Editing a nanobody against a YlxR domain-containing protein

The target is a YlxR domain-containing protein from the Terrabacteria group.

Target sequence: MKHVPLRMCVACRKRRPKGELLRVVLTEGGFLLDPTGKLPGRGAYVCPDNPDCWTEKKLRRFAGGRAKALSEALMAHLGGKDGQNTHLPAG

Starting nanobody, numbered sequentially along the chain: EVQLVESGGGLVQPGGSLRLSCTASGMVSSSDLMGWYRQAPGNQRELAATIQGSGNALYADSVKGRFTISRDKNTVYLQMNSLKPEDTAVYYCHLATYTIKRGGTEYWGQGTQVTVSS

In silico complex, binder last:
Amino acid sequence: MKHVPLRMCVACRKRRPKGELLRVVLTEGGFLLDPTGKLPGRGAYVCPDNPDCWTEKKLRRFAGGRAKALSEALMAHLGGKDGQNTHLPAG
Amino acid sequence: EVQLVESGGGLVQPGGSLRLSCTASGMVSSSDLMGWYRQAPGNQRELAATIQGSGNALYADSVKGRFTISRDKNTVYLQMNSLKPEDTAVYYCHLATYTIKRGGTEYWGQGTQVTVSS
């Protein structure tokens, strides 16, 4: 018998193996995308393979007023279709 | 394959300052995490600070207000001020990357010794 830890995507609420999800950590200055899941602090999980899970609407329950910023970061990081370089604008 | 080259460690008196730098050889995305973990003798390796290309950073409580992390593309810096003996540790540069194909991947530097002693 194999035990696989499950987590729920905050956007679609489906439960998936923890390793299939991207962890996001909220900090005082915003959020961090947590590639390894090892950062300290309060985190949440999002499907990295379903663009419907990165929309502001789906993220509002989790992120509240920060849902737009989280949506934009996920789309920029995971949307991938625009090319080899991801030049995120400096603040 | 990514390699991390660290520099800047050394011996300093309490209250002193050091600046660490680390450069990644290879492709690093602005959404990747770059930062520093530290390990004192007999302890587990712990996060000191990490930052994404956006400028958003996370610090361990033990270093907040004294350490400042910054990043310029593939190079990350850690400015360590008001150093204390308890900051004595090997400091490891850390890179965490993510792709849908591979998931999360970590890379580590060889470590640089920081010693704070009178």

All structures and binding outcomes here are computed predictions, untested by experiment.

Q: Should S31Y with A57S be avoided?

A: No, the pair boosts predicted binding, and this mutant becomes the current lead. In CDR1, Ser31 hydrogen-bonds to target His77. Tyr31 gives up that bond but lies against target Leu33, Ala73, Ala76 and His77, a largely nonpolar patch that probably suits a broad ring. Binder position 57 stays peripheral, though neither edit is tested alone.

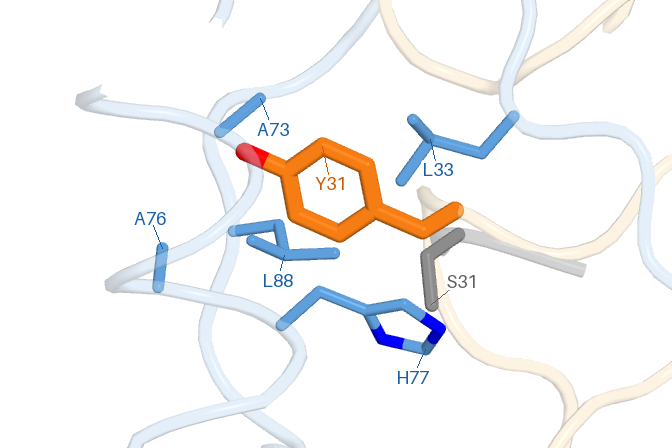
S31Y near target Leu33, Ala73, Ala76 and His77, with the old side chain gray, the new one orange and target residues blue. Throughout, dashed lines are the polar contacts of just the one model drawn; the text follows the consensus of the predictions, so the two can differ.

Q: Do Y31L, L33Y, S54F and G104P together raise affinity?

A: No, predicted affinity falls sharply. Leu31 misses both target alanines, while Tyr33 adds hydrogen bonds to target Asp34 and Thr36. Phe54 and Pro104 also find contacts, but the pose shifts and the binder's Tyr98 leaves target Leu22 and Pro48. The new contacts apparently cannot replace that packing.

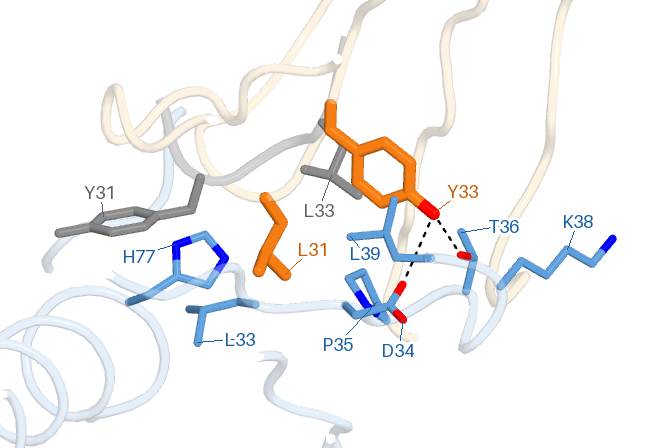
L33Y and Y31L near target Leu33, Asp34, Thr36 and His77.

Q: True or false: S29K, S30P, G53S and G55L together change binding very little.

A: True in the prediction, so the current lead stays. Lys29 hydrogen-bonds to the backbone of target His77, but the other three edited residues make no lasting contact, which may explain the indifference.

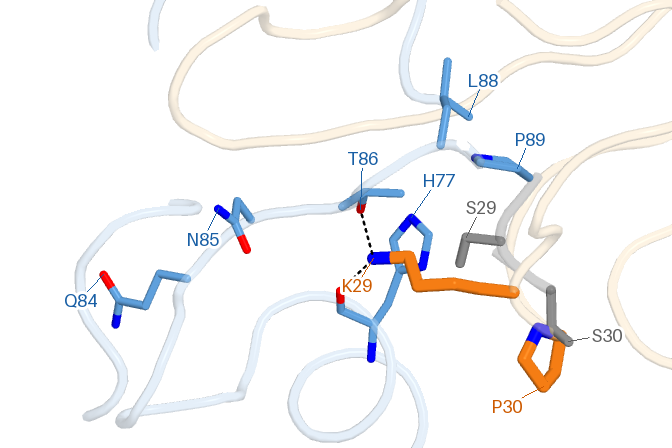
S29K and S30P near target His77 and Leu88.

Q: How would S57T with Y98F change engagement with the target?

A: Modelled engagement weakens. In CDR3, Tyr98 sits among target Leu22, Pro35, Pro48 and Leu78. Phe98 trades Leu78 for Leu21 as the pose shifts, while Thr57 remains marginal. The hydroxyl may help seat the ring, but the edits are not separated.

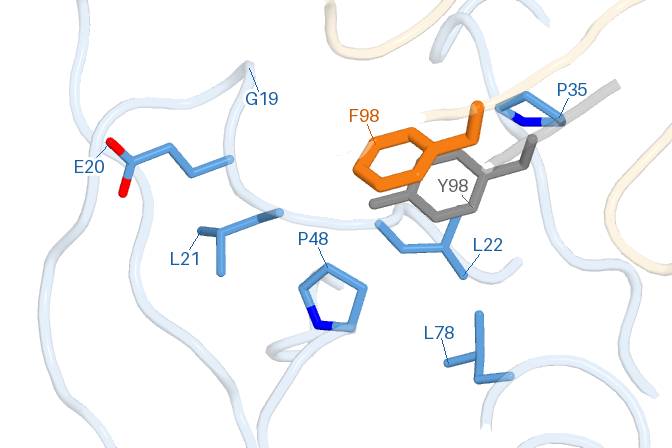
Y98F near target Leu21, Leu22, Pro35, Pro48 and Leu78.

Q: Does the I100E, E106A mutant bind more or less avidly than the current lead?

A: Much less avidly, by prediction. Glu100 loses isoleucine's packing on target Pro48 and Asp49, Ala106 loses the salt bridge to target Lys38, and the pose shifts. A carboxylate near the acidic Asp49 is plausibly unwelcome.

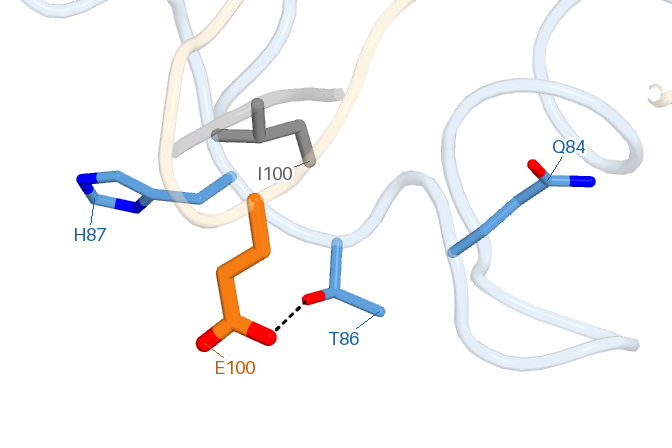
I100E near target Gln84, Thr86 and His87, with the old binder laid onto the new pose.

Q: Should S30F be avoided?

A: Not necessarily; it is predicted to be neutral and is not kept. Ser30 grazes target Leu88, whereas Phe30 rests on Pro89. Both belong to the target's tail, which may be too flexible to reward packing.

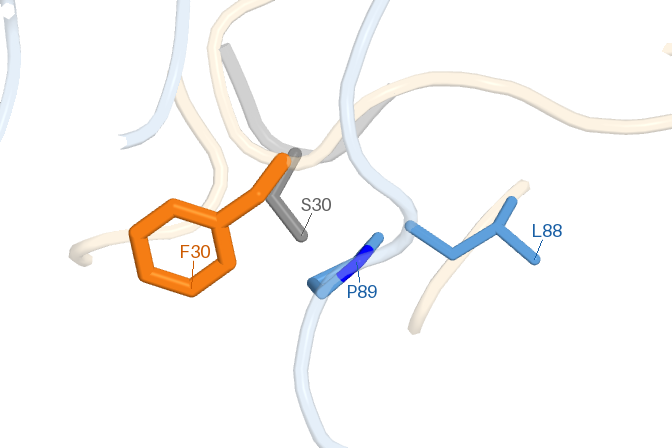
S30F near target Leu88 and Pro89.

Q: Is the combination of Y31H, L33Y, G53Y and L58F a gain in affinity?

A: No, the prediction is far worse, with no reliable pose to read contacts from. In the current lead, the binder's Leu33 and Leu58 both press on target Leu32 and Leu39. Larger rings might crowd that surface, but this is a guess.

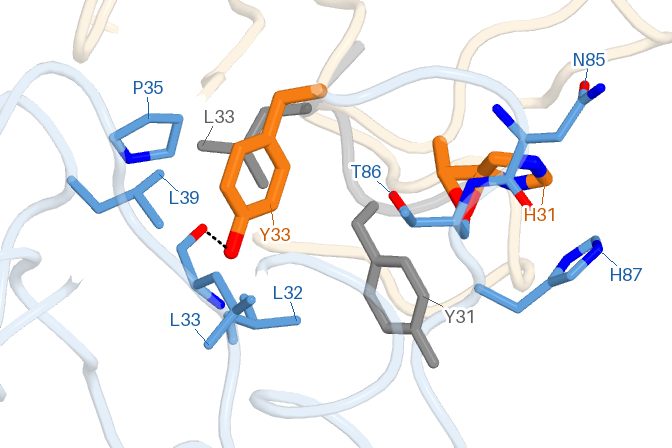
L33Y and Y31H near target Leu32, Leu33, Pro35 and Leu39.

Q: True or false: S29N, T97S, I100K and G104A together change binding very little.

A: False; predicted binding improves, and this mutant becomes the current lead. Lys100 leaves target Pro48 and Asp49 to pack on Leu78, hydrogen-bond to its backbone and form a salt bridge with Asp82. Ala104 settles on target Pro35 and Asn29 on His77, while Ser97 stays marginal. Lysine's long stem and charged tip look well matched here, though the credit is shared. The binder's Glu106 loses its salt bridge, so that bond seems dispensable.

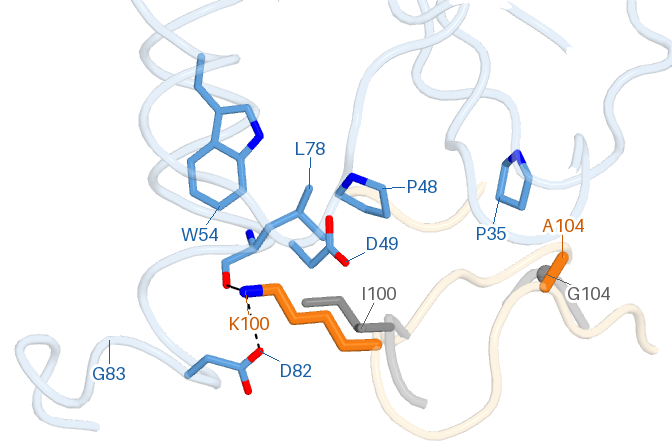
I100K and G104A near target Pro35, Leu78 and Asp82.

Q: How would Y31S, S57T, S97T and K100P change engagement?

A: They greatly weaken it in the model. Ser31 keeps only target His77, and Pro100 loses lysine's hold on target Leu78 and Asp82. Both threonines remain at the fringe, so the damage probably comes from removing two anchors together.

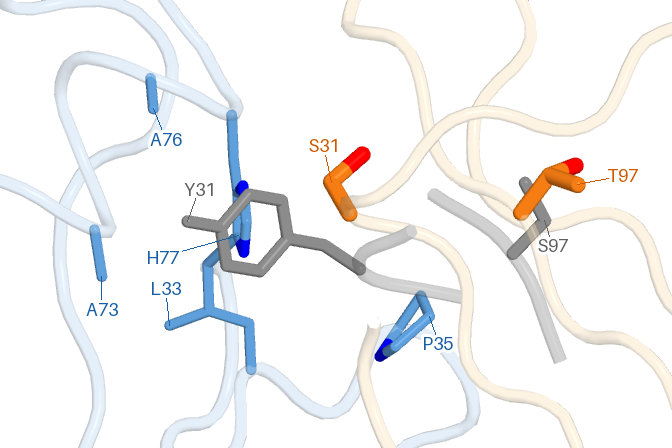
Y31S and S97T near target Leu33, Pro35, Ala73 and His77.

Q: Does the S97Y mutant bind more or less avidly than the current lead?

A: Less avidly, according to the prediction. Ser97 only brushes target Pro35, while Tyr97 reaches His87. Meanwhile the binder's Ala96 leaves target Pro35 and its Tyr31 leaves target Leu33, suggesting that the added bulk unsettles useful neighbors.

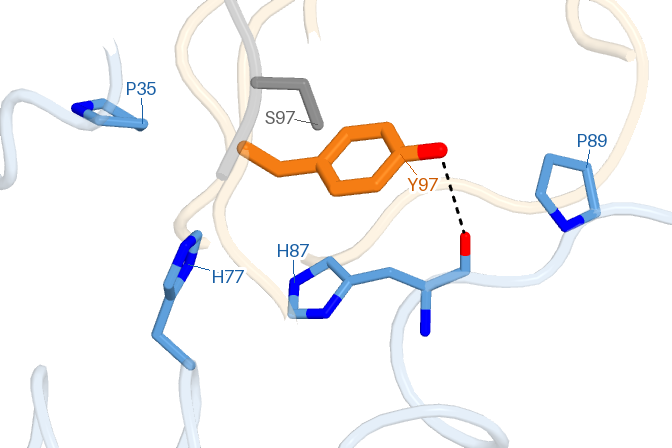
S97Y near target Pro35, His77 and His87.

Q: Should N56Y with E106N be avoided?

A: Yes, predicted binding drops steeply. In CDR2, Asn56 hydrogen-bonds to the backbone of target Phe31; Tyr56 instead lies on target Gly29 and Gly30. Asn106 gains a hydrogen bond to target Thr36, but the binder's Tyr98 loses Leu22 and Pro48 on the target. The lost backbone bond may matter, although either edit could be responsible.

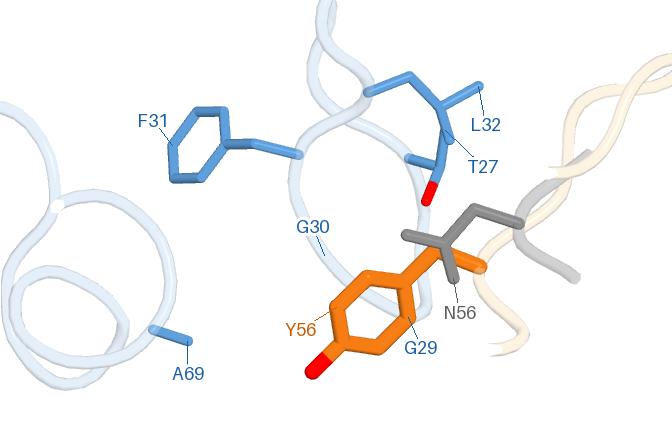
N56Y near target Gly29, Gly30 and Phe31.

Q: Is Q52M a gain-of-affinity substitution?

A: Yes, predicted affinity improves, making this mutant the current lead. Gln52 packs on target Leu32 and Leu33 and hydrogen-bonds to the latter's backbone. Met52 drops that bond and packs on target Phe31 and Leu32. A flexible hydrophobic chain apparently suits this greasy strand better than an amide does.

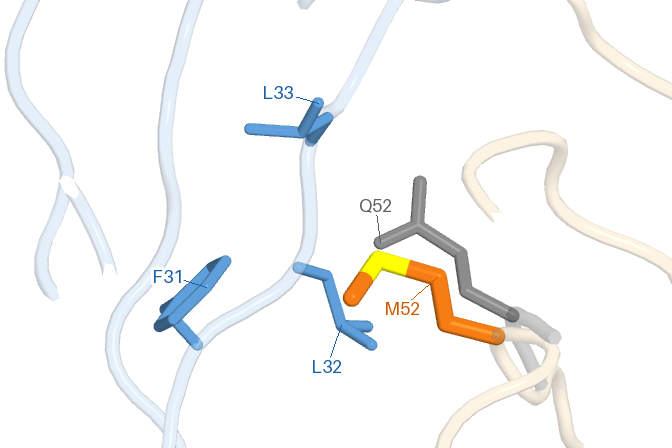
Q52M near target Phe31, Leu32 and Leu33.

Q: True or false: Y31S with Y98F changes binding very little.

A: False; modelled binding deteriorates. Ser31 again touches only target His77, and Phe98 again swaps target Leu78 for Leu21. Either loss of packing could account for the decline.

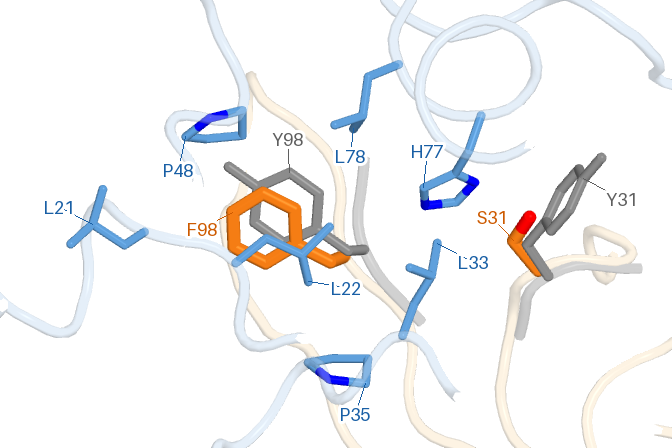
Y98F and Y31S near target Leu21, Leu33, His77 and Leu78.

Q: How would Y31L change engagement?

A: It weakens predicted engagement. Leu31 retains target Leu33, Ala73 and His77 but misses Ala76. This lone edit suggests that hydrophobicity is not enough and that tyrosine's reach or flat shape matters.

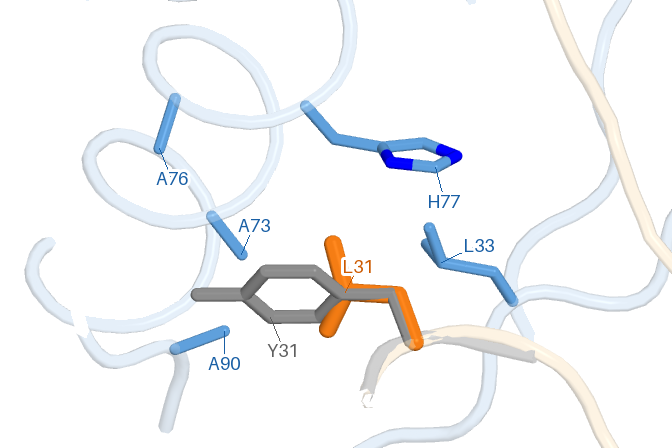
Y31L near target Leu33, Ala73, Ala76 and His77.

Q: Does the L33S, M52F, N56D, L58Y mutant bind more or less avidly than the current lead?

A: Far less avidly in the prediction, which finds no trustworthy pose. All four original residues contact the target's Phe31 and Leu32 stretch, three by packing and one by a backbone hydrogen bond. Changing them together may dismantle that grip, but no single cause can be identified.

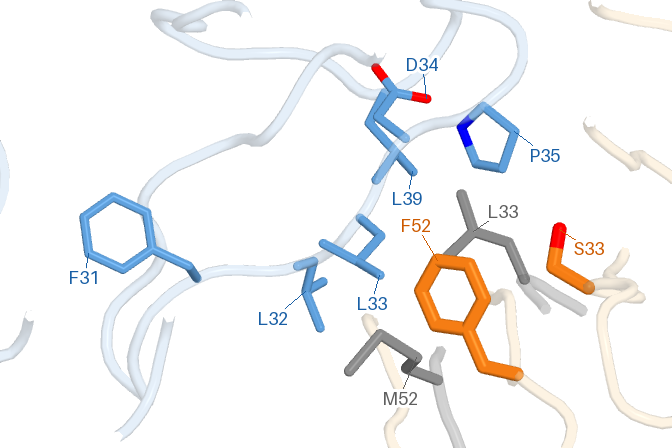
M52F and L33S near target Phe31, Leu32 and Pro35.

Q: Should K101R be avoided?

A: Not necessarily; predicted binding is about the same, and the current lead stands. Both side chains are positive and merely skim target Asp82, so little changes.

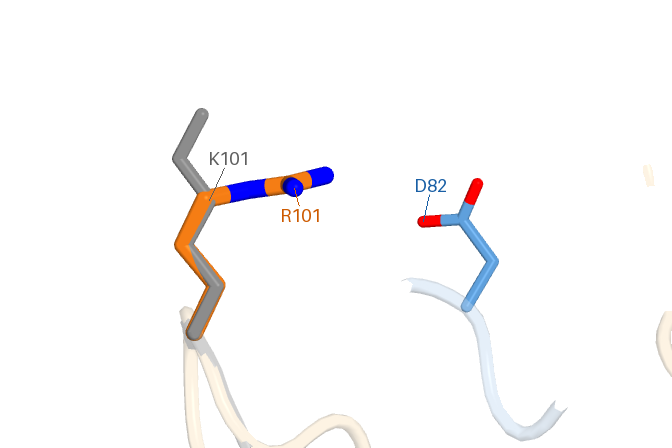
K101R near target Asp82.

Q: Does N29S raise affinity?

A: No, predicted affinity is essentially unchanged, so Asn29 stays. Serine keeps the hydrogen bond that asparagine now makes to target His77 but sheds its packing on His77 and Asn85, which seems to contribute little.

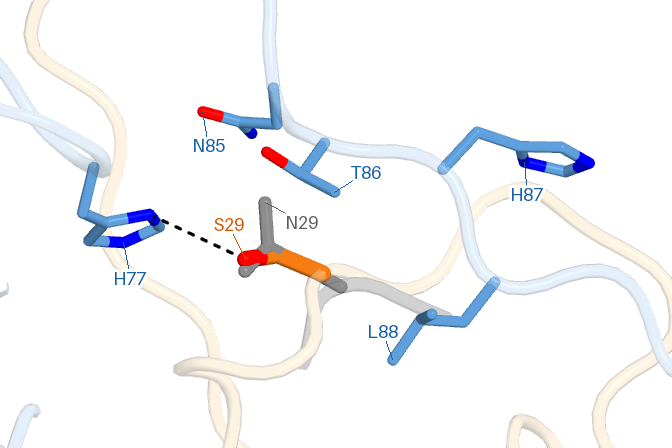
N29S near target His77 and Asn85.

Q: True or false: A96I with S97N changes binding very little.

A: False; computed binding worsens. Ile96 extends alanine's contact with target Pro35 to Thr36, while Asn97 makes no stable contact. The binder's Leu33 loses target Pro35 and its Asn29 loses His77, so the larger residues may be displacing their neighbors.

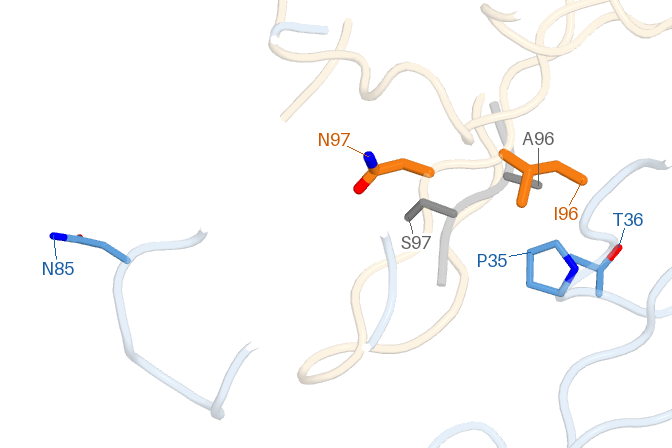
A96I and S97N near target Pro35 and Thr36.

The best design overall is the Q52M mutant, which also carries S31Y, A57S, S29N, T97S, I100K and G104A. Its interface is confidently modelled, and it is predicted to bind far better than the start.

Final sequence: EVQLVESGGGLVQPGGSLRLSCTASGMVNSYDLMGWYRQAPGNQRELAATIMGSGNSLYADSVKGRFTISRDKNTVYLQMNSLKPEDTAVYYCHLASYTKKRGATEYWGQGTQVTVSS

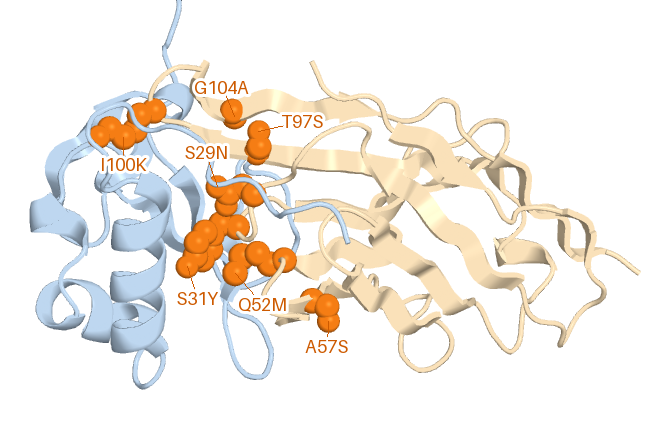
The final complex, with the target pale blue, the binder pale orange and side chains that differ from the start as orange spheres.

The predictions favor a binder that covers this target's nonpolar patches. They prefer Tyr31 against target Leu33 and the helix bearing Ala73, Ala76 and His77, and Met52 against target Phe31 and Leu32. Single edits support both choices.

Evidence from combined edits favors keeping the binder's Leu33 and Leu58 on target Leu32, Asn56 bonded to the target's Phe31 backbone, and Tyr98 among target Leu22, Pro35, Pro48 and Leu78. It also favors small residues at binder positions 96 and 104 beside target Pro35, and Lys100 against target Leu78, although its salt bridge is absent from the final model.

Binder positions 29, 30 and 101 tolerate the swaps tried. The predictions argue against smaller side chains at 31, bulk at 97 and, less certainly, rings at 33, 56 or 58 and glutamate or proline at 100. Extra contacts do not appear to pay when they disturb the central packing.